How does an antibody grip a largely helical surface where greasy isoleucines lie among charged lysines and glutamates? It has to cover nonpolar patches without stranding charges away from water. The target posing this problem is a Roadblock/LC7 domain-containing protein from a Nitrosopumilaceae archaeon. All structures and binding effects here are model predictions, and experiments might show otherwise.

Target sequence: MLSLLPAQITETLDKECAKWLKRSNVIFIRVLNPLGRPVSGGFKDKAPKMSKEREKTLFSQLRLDSTMRKEFNEYLGELDYTIAKRKKMTVISVPITDYLVVVAVKNEENAKKLAEKLIIKFGKIFA

Starting antibody Fv: VH: QVQLVESGGGVVQPGRSLRLSCAASGFTFSNYNMHWVRQAPGKGLEWVAVMFSYGQTIDYVDSVKGRFTISRDNSKNTLYLQMNRLRAEDTAVYYCARSIFEVRRSKSPFLFPGMDVWGQGTTVTVSS VL: DIQMTQSPSSLSASVGDRVTITCRASQGVVKLLGWYQQKPGKAPKRLIYAASRLASGVPSRFSGSGSGTEFTLTISSVQPEDFVTYYCLQDFDTPETFGGGTKVEIK

The two are predicted to dock like this:
């Protein structure tokens, strides 16, 4: 059974996600629970339109992909992040505890640096 | 034995520059975040700057932005603080310190132990 | 920036007393609050990290509690070597910020 996040943690996640959404090149940020359901974040107002069902599918797939990659942590070391470069955007996924932080950005020249900033900030929130 | 040793402090006139060094030994330097913290005579501690090991992310306290530059040379296990356009209010003992994210396999993969090892400090005096 | 208000700025105590020092953050820092001890002429020494975790080699008379915006360092029975200065530090956000310090003096 998934435990609910404490209200203080959820509030801190919401504030941090709001800061990320103010960045000019961010399309969306989401914090996903172990079932792939969003617990924080959202889309920027001008983000590409996608049905609610397509959003759920996308996030479920990202959650599953992250979970499958953790299987090899014992042999390859802990998974820090993944970066998926697409024609329209770059999707950065950062597993922290049993949660997944996902950010989509346009025209990003330094996705590695963004991933590392996500690890530091969200790692501190879940500490 | 984990050790940090600062050097490069001295007496300088306002407007001049100094470069502080912090020599690290006894640990894998490139894995650690490195900080500068200062303490003016008779005053409390003031955090000055950090360079995170992860991504080489840098930040400073506002009063030194544009004047101070933190850098590191992992091949020499040395942290630097270049201090330009020094002011009287920069007079302080300058400490370097390390911190790290601890990765655990259990429920909480990250732990932030704070600044666990500090140097002995080097004194910077800015006066006419 | 997150401001840390540490109180009291000084206090007097006798050996064996229970001492309590408080830090209040201007915004929530979760549990990313450390306590540091500084003896005159020496570098600070970490006592407590993550609000409540005792650093290695630190006597068990030191304890920390709190989360969010209010934090407490407690010394259960003050010893002669504890009459020094203490600082809290939030390391949730940069710039990291110290409290103003508390000097513990012998009565």
């Amino acid at each position: 059974m998934l435990s609910l996040l404490p209200a203080q943690i959820t509030e801190t996640l919401d504030k941090e996600c709001a800061k990320w959404l103010k960045r000019s090149n961010v399309i969306f940020i989401r914090v996903l629970n172990p079932l792939g359901r969003p617990v924080s974040g959202g889309f920027k107002d001008k983000a590409p339109k996608m049905s609610k069902e397509r959003e759920k599918t996308l996030f479920s797939q990202l959650r599953l992909d992250s979970t499958m990659r953790k299987e090899f942590n014992e042999y390859l070391g802990e998974l820090d992040y993944t970066i998926a470069k697409r024609k329209k955007m770059t999707v950065i996924s950062v597993p922290i505890t049993d949660y997944l932080v996902v950010v989509a950005v346009k025209n990003e020249e330094n996705a590695k640096k963004l991933a590392e900033k996500l690890i530091i900030k969200f790692g501190k929130i879940f500490a | 034995q984990v050790q940090l040793v600062e050097s490069g402090g001295g007496v300088v006139q306002p407007g001049r520059s100094l470069r502080l060094s912090c020599a690290a030994s006894g640990f894998t330097f490139s894995n650690y975040n490195m900080h500068w913290v200062r303490q003016a005579p008779g005053k409390g501690l003031e955090w000055v700057a950090v360079m995170f090991s992860y991504g080489q992310t840098i930040d400073y306290v506002d009063s030194v932005k544009g004047r101070f530059t933190i850098s590191r040379d992992n091949s020499k296990n040395t942290l630097y603080l270049q201090m330009n356009r020094l002011r009287a209010e920069d007079t302080a003992v300058y400490y370097c310190a390390r911190s790290i994210f601890e990765v655990r396999r259990s429920k909480s993969p990250f732990l932030f132990p704070g600044m666990d090892v500090w140097g002995q400090g080097t004194t910077v005096t800015v006066s006419s | 920036d997150i401001q840390m208000t540490q109180s009291p700025s000084s206090l007097s105590a006798s050996v064996g007393d229970r001492v309590t020092i408080t830090c209040r953050a201007s915004q929530g820092v979760v549990k990313l609050l450390g306590w540091y001890q500084q003896k005159p002429g020496k570098a600070p020494k970490r006592l407590i990290y993550a609000a409540s975790r005792l650093a290695s080699g630190v006597p068990s008379r030191f304890s920390g509690s709190g989360s969010g915006t209010e934090f407490t360092l407690t010394i259960s029975s003050v010893q002669p070597e504890d009459f020094v200065t203490y600082y809290c530090l939030q390391d949730f956000d940069t710039p990291e910020t110290f409290g103003g310090g508390t000097k513990v003096e012998i009565k």

VH and VL mark the binder's residues, numbered sequentially along each chain. Each candidate is compared with the parent sequence, the best design up to that point.

## VH 55 and VL 92

Problem: This candidate combines G to R at VH position 55 with F to A at VL position 92. The glycine's backbone hydrogen-bonds to target E116. The phenylalanine packs against target T12, K121 and I125, and its backbone hydrogen-bonds to K121. Is the pair a predicted upgrade or downgrade for binding?

Solution: A large downgrade, with no reliable pose. Arginine may crowd a tight turn, or alanine may leave too little nonpolar surface; their effects cannot be separated.

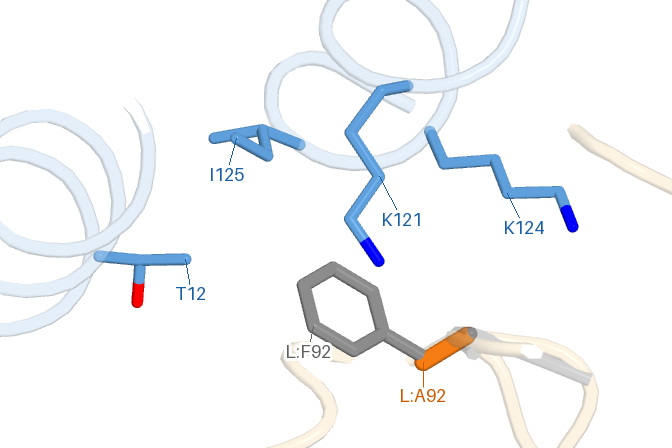
F to A at VL position 92, laid onto the parent's pose, with the old side chain gray, the new one orange, and target T12, K121, K124 and I125 blue. The close-ups each come from a single predicted structure, whose polar contacts are dashed; the text goes by what most predictions agree on, which may be fewer bonds.

## VH 54

Problem: Take Y to I at VH position 54. The tyrosine hydrogen-bonds to target D80 and packs against D80, E116 and I119. Is this candidate expected to bind worse?

Solution: No, about equally, so the parent stays. Isoleucine keeps only the E116 contact, and VL F92 loses its backbone hydrogen bond. The tyrosine's bond to D80 seems dispensable, perhaps because water can replace it.

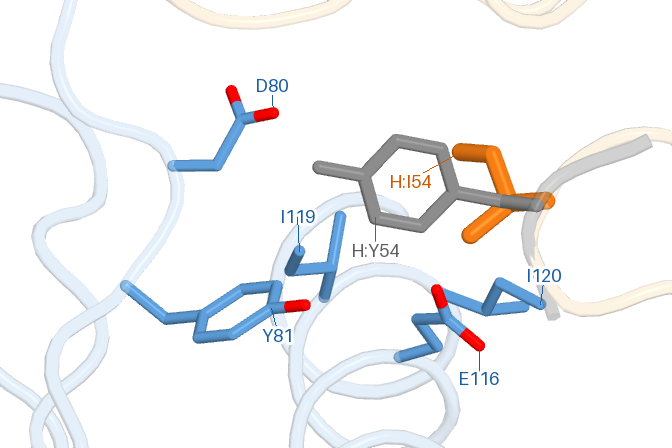
Y to I at VH position 54, with target D80, E116, I119 and I120.

## VL 93

Problem: VL D93 forms salt bridges with target K19 and K121. If D to W at position 93 were the only difference, would predicted binding remain the same?

Solution: No, it would fall sharply, and the candidate is dropped. No dependable pose emerges. A bulky, neutral ring probably suits these lysines poorly, since it cannot balance their charge.

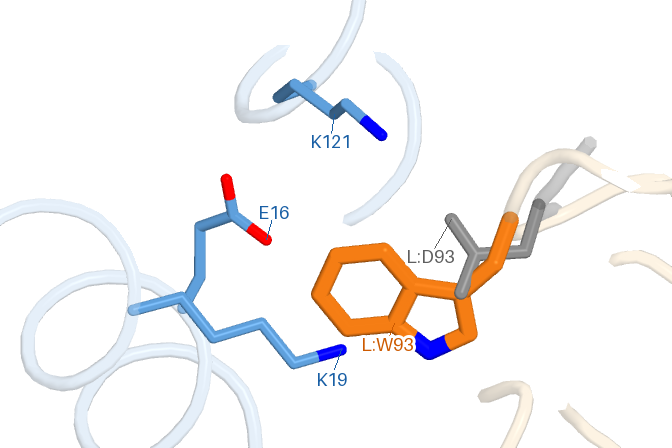
D to W at VL position 93, with target E16, K19 and K121.

## VL 30

Problem: VL V30 only grazes target I9, T12 and I125. Does V to M at position 30 weaken the modelled interaction?

Solution: No, it is essentially unaffected, and valine stays. Methionine packs against target Q8, I9 and T12, but the cost of ordering its flexible chain may offset that gain.

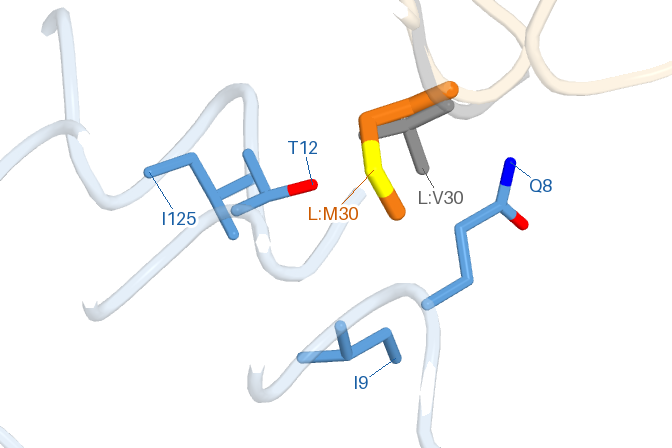
V to M at VL position 30, with target Q8, I9, T12 and I125.

## VH 110

Problem: VH F110 rests against target I96 and I119. Would F to A at position 110 be expected to make the candidate bind less well than the parent?

Solution: No, comparable binding is predicted, and the parent stands. Alanine merely brushes target A127, and VL F92 loses its backbone hydrogen bond. The ring apparently contributes less than its contacts suggest.

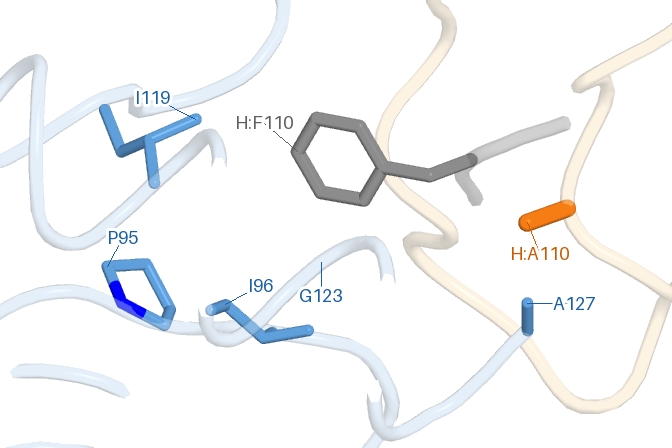
F to A at VH position 110, with target I96, I119 and A127.

## VH 52 and VH 54

Problem: Assume F to Y at VH position 52 and Y to I at VH position 54. The phenylalanine packs against target I120, while the original tyrosine contacts D80, E116 and I119. Is binding predicted to drop?

Solution: No, it is predicted to rise, and this becomes the parent sequence. VH Y52 keeps I120 and both packs against and hydrogen-bonds to target K124. VH I54 meets E116 and I120, and VH T57 also reaches I120, although VL F92 loses its backbone hydrogen bond. Since isoleucine alone changes little, the new hydroxyl is a plausible cause, but the two substitutions may cooperate.

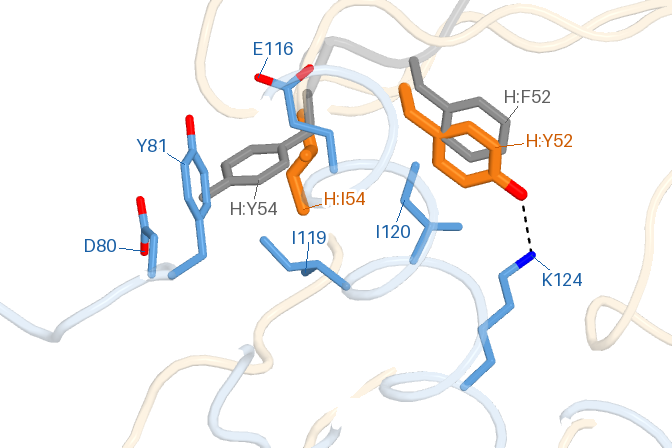
F to Y at VH position 52 and Y to I at VH position 54, with target D80, E116, I120 and K124.

## VL 30 again

Problem: In the new parent, VL V30 packs against target T12. Is V to L at position 30 a predicted upgrade or downgrade?

Solution: An upgrade, and leucine is carried forward. It contacts target Q8, I9, T12 and I125, though VH Y52 loses its packing against K124 and VH I54 against I120. Longer than valine and less flexible than methionine, leucine probably fits this patch better than either.

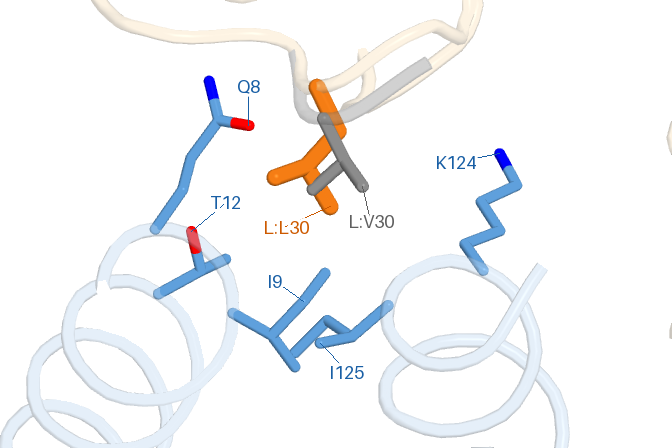
V to L at VL position 30, with target Q8, I9, T12 and I125.

## VH 105

Problem: VH R105 just skims target E78. With R to Q at position 105, is the candidate expected to bind worse?

Solution: No, about equally, so arginine remains. Glutamine hydrogen-bonds to target N73 and the L79 backbone, and packs against E78, L79 and P95. These polar bonds may only repay the cost of shedding water.

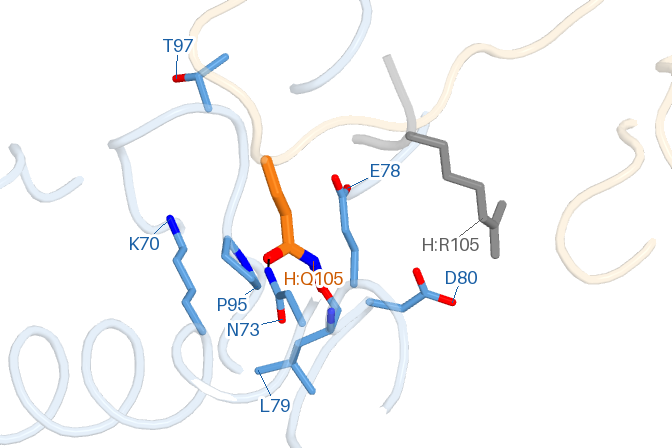
R to Q at VH position 105, with the old binder laid onto the new pose beside target N73, E78, L79 and P95.

## VH 101 and VL 93

Problem: VH F101 packs against target I119 and I120, and VL D93 pairs with target K19 and K121. With F to Y at VH position 101 and D to T at VL position 93, would predicted binding remain the same?

Solution: No, it would decrease, and neither is kept. Tyrosine makes no lasting target contact, and threonine offers a hydrogen bond to K121 in place of the salt bridges. VH I54 gains contact with I119 and I120, apparently too little to compensate. Either substitution, or both, could be responsible.

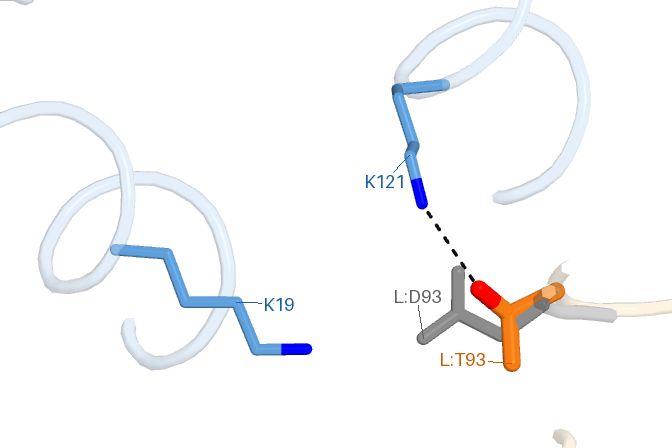
D to T at VL position 93, with target K19 and K121.

## VL 92

Problem: VL F92 now packs only against target T12. Does F to L at position 92 weaken the modelled interaction?

Solution: No, it tightens, and this becomes the parent sequence. Leucine only lightly touches target T12, K124 and I125, and VL D93 comes near the like-charged target E16, so local contacts do not explain the gain. VH Y52 regains packing against K124 and VH I54 against I120, suggesting that the smaller side chain lets the interface settle.

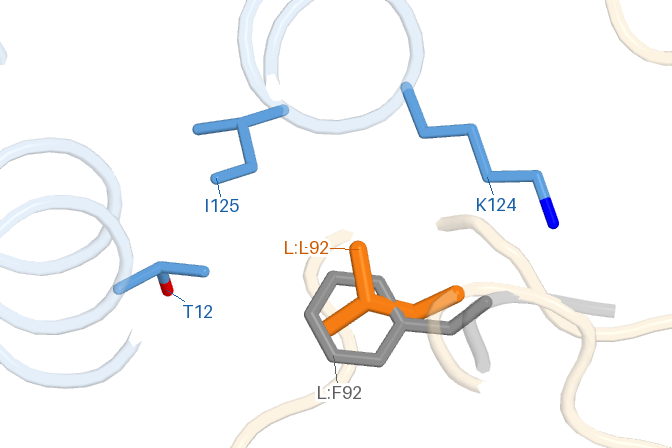
F to L at VL position 92, with target T12, K124 and I125.

## VH 110 again

Problem: VH F110 now lies against target I96, G123 and A127. In this setting, would a candidate with F to A at position 110 be expected to bind less well than the parent?

Solution: No, comparable binding is predicted, and phenylalanine stays. Alanine again just brushes A127, while VH R105 gains a salt bridge to target D80. The loop may adjust enough to do without the ring.

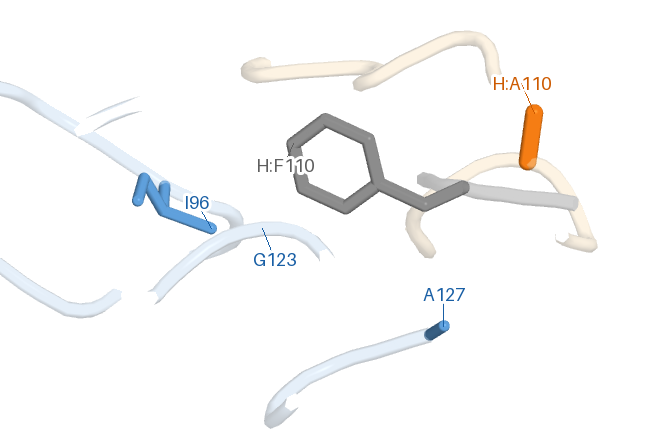
F to A at VH position 110, with target I96, G123 and A127.

## VH 104

Problem: VH R104 has no persistent contact with the target. Assume R to K at position 104. Is binding predicted to drop?

Solution: No, it is predicted to stay level, and the parent is retained. Lysine grazes target E78 and T97, and VH R105 pairs with target D80. Keeping the same charge at a peripheral position probably changes little.

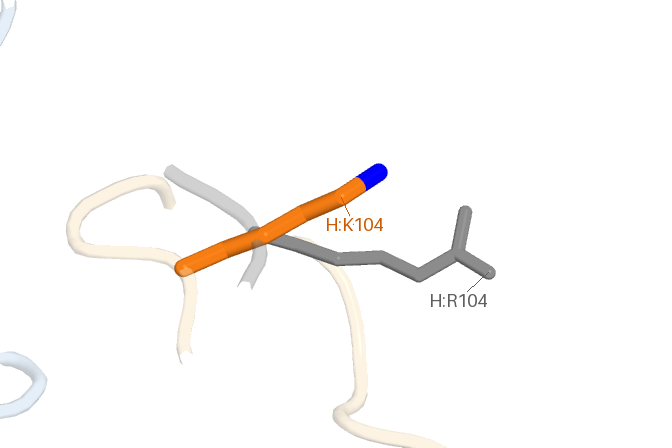
R to K at VH position 104, with no target residue close enough to draw.

## VH 106

Problem: VH S106 makes no stable contact with the target. Is S to G at position 106 a predicted upgrade or downgrade?

Solution: Neither; it is a sideways move and is not adopted. Glycine also stays clear of the target, and any added loop flexibility seems unimportant.

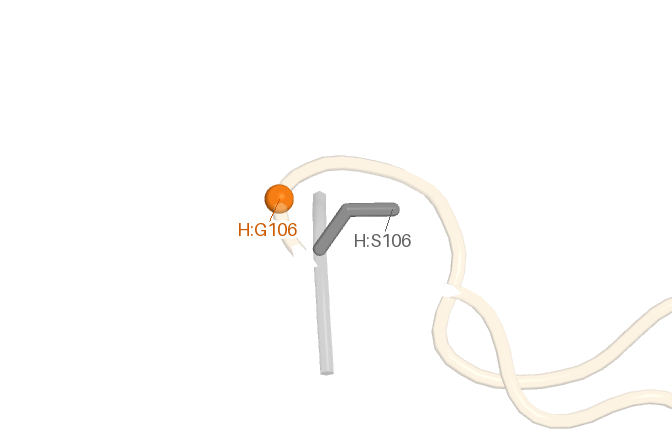
S to G at VH position 106, with no target residue near enough to show.

## VL 32

Problem: VL L32 packs against target K124. With L to F at position 32, is the candidate expected to bind worse?

Solution: No, about equally, so leucine remains. Phenylalanine also packs against K124, while VH Y52 stops doing so. Either nonpolar side chain seems able to cover the lysine's hydrocarbon stem.

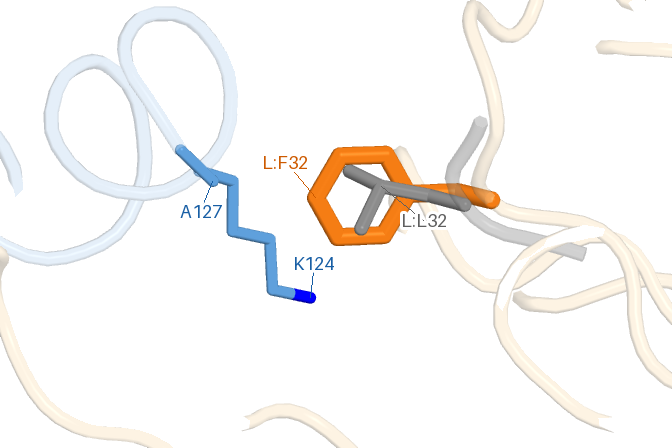
L to F at VL position 32, with target K124 and A127.

## VH 101

Problem: VH F101 packs against target I120. If F to V at position 101 were the only difference, would predicted binding remain the same?

Solution: No, it would decrease, and the parent stands. Valine holds no steady target contact, and VH Y52 loses its packing against K124. Valine is probably too short to reach I120. Tyrosine also loses this contact in its paired candidate, suggesting a need for both reach and a nonpolar tip.

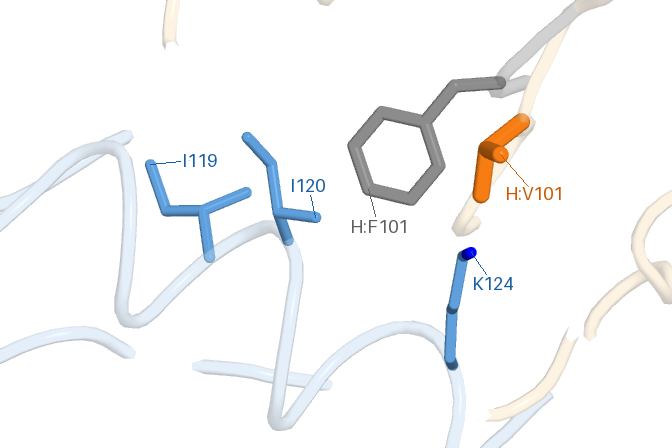
F to V at VH position 101, with target I119, I120 and K124.

## What the target wants

The best design carries F to Y at VH position 52, Y to I at VH position 54, V to L at VL position 30 and F to L at VL position 92. It is predicted to bind far better than the start, with a confidently modelled interface.

Final sequence: VH: QVQLVESGGGVVQPGRSLRLSCAASGFTFSNYNMHWVRQAPGKGLEWVAVMYSIGQTIDYVDSVKGRFTISRDNSKNTLYLQMNRLRAEDTAVYYCARSIFEVRRSKSPFLFPGMDVWGQGTTVTVSS VL: DIQMTQSPSSLSASVGDRVTITCRASQGVLKLLGWYQQKPGKAPKRLIYAASRLASGVPSRFSGSGSGTEFTLTISSVQPEDFVTYYCLQDLDTPETFGGGTKVEIK

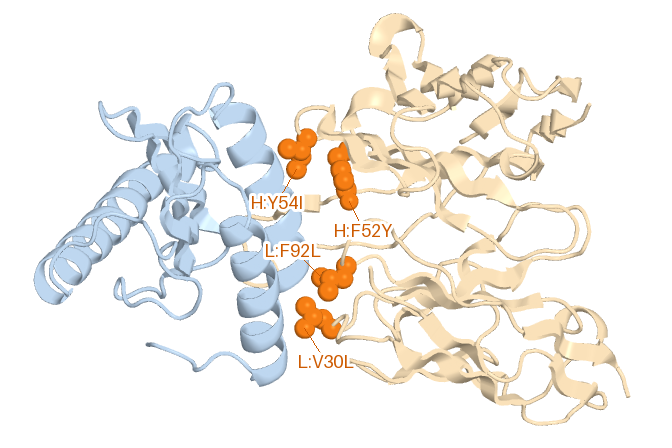
The final complex, with the target pale blue, the binder pale orange and side chains that differ from the start as orange spheres.

The predictions favor nonpolar cover for target I120, supplied by VH F101 together with Y52, I54 and T57. They also favor surrounding target K124, whose stem takes packing from VH Y52, VH F112 and VL L32 while VH Y52 and the VL D91 backbone provide hydrogen bonds. Leucine is preferred at VL 30, against target Q8, I9, T12 and I125, and at nearby VL 92. Target K19 and K121 appear to want a small acidic partner at VL 93.

The predictions argue against tryptophan at VL 93 and valine at VH 101. They also disfavor VH R55 with VL A92, and VH Y101 with VL T93, though only as pairs. The substitutions tried at VH 104, 105, 106 and 110 and at VL 32 make little difference, so gaining or losing contacts does not by itself foretell a change in predicted binding.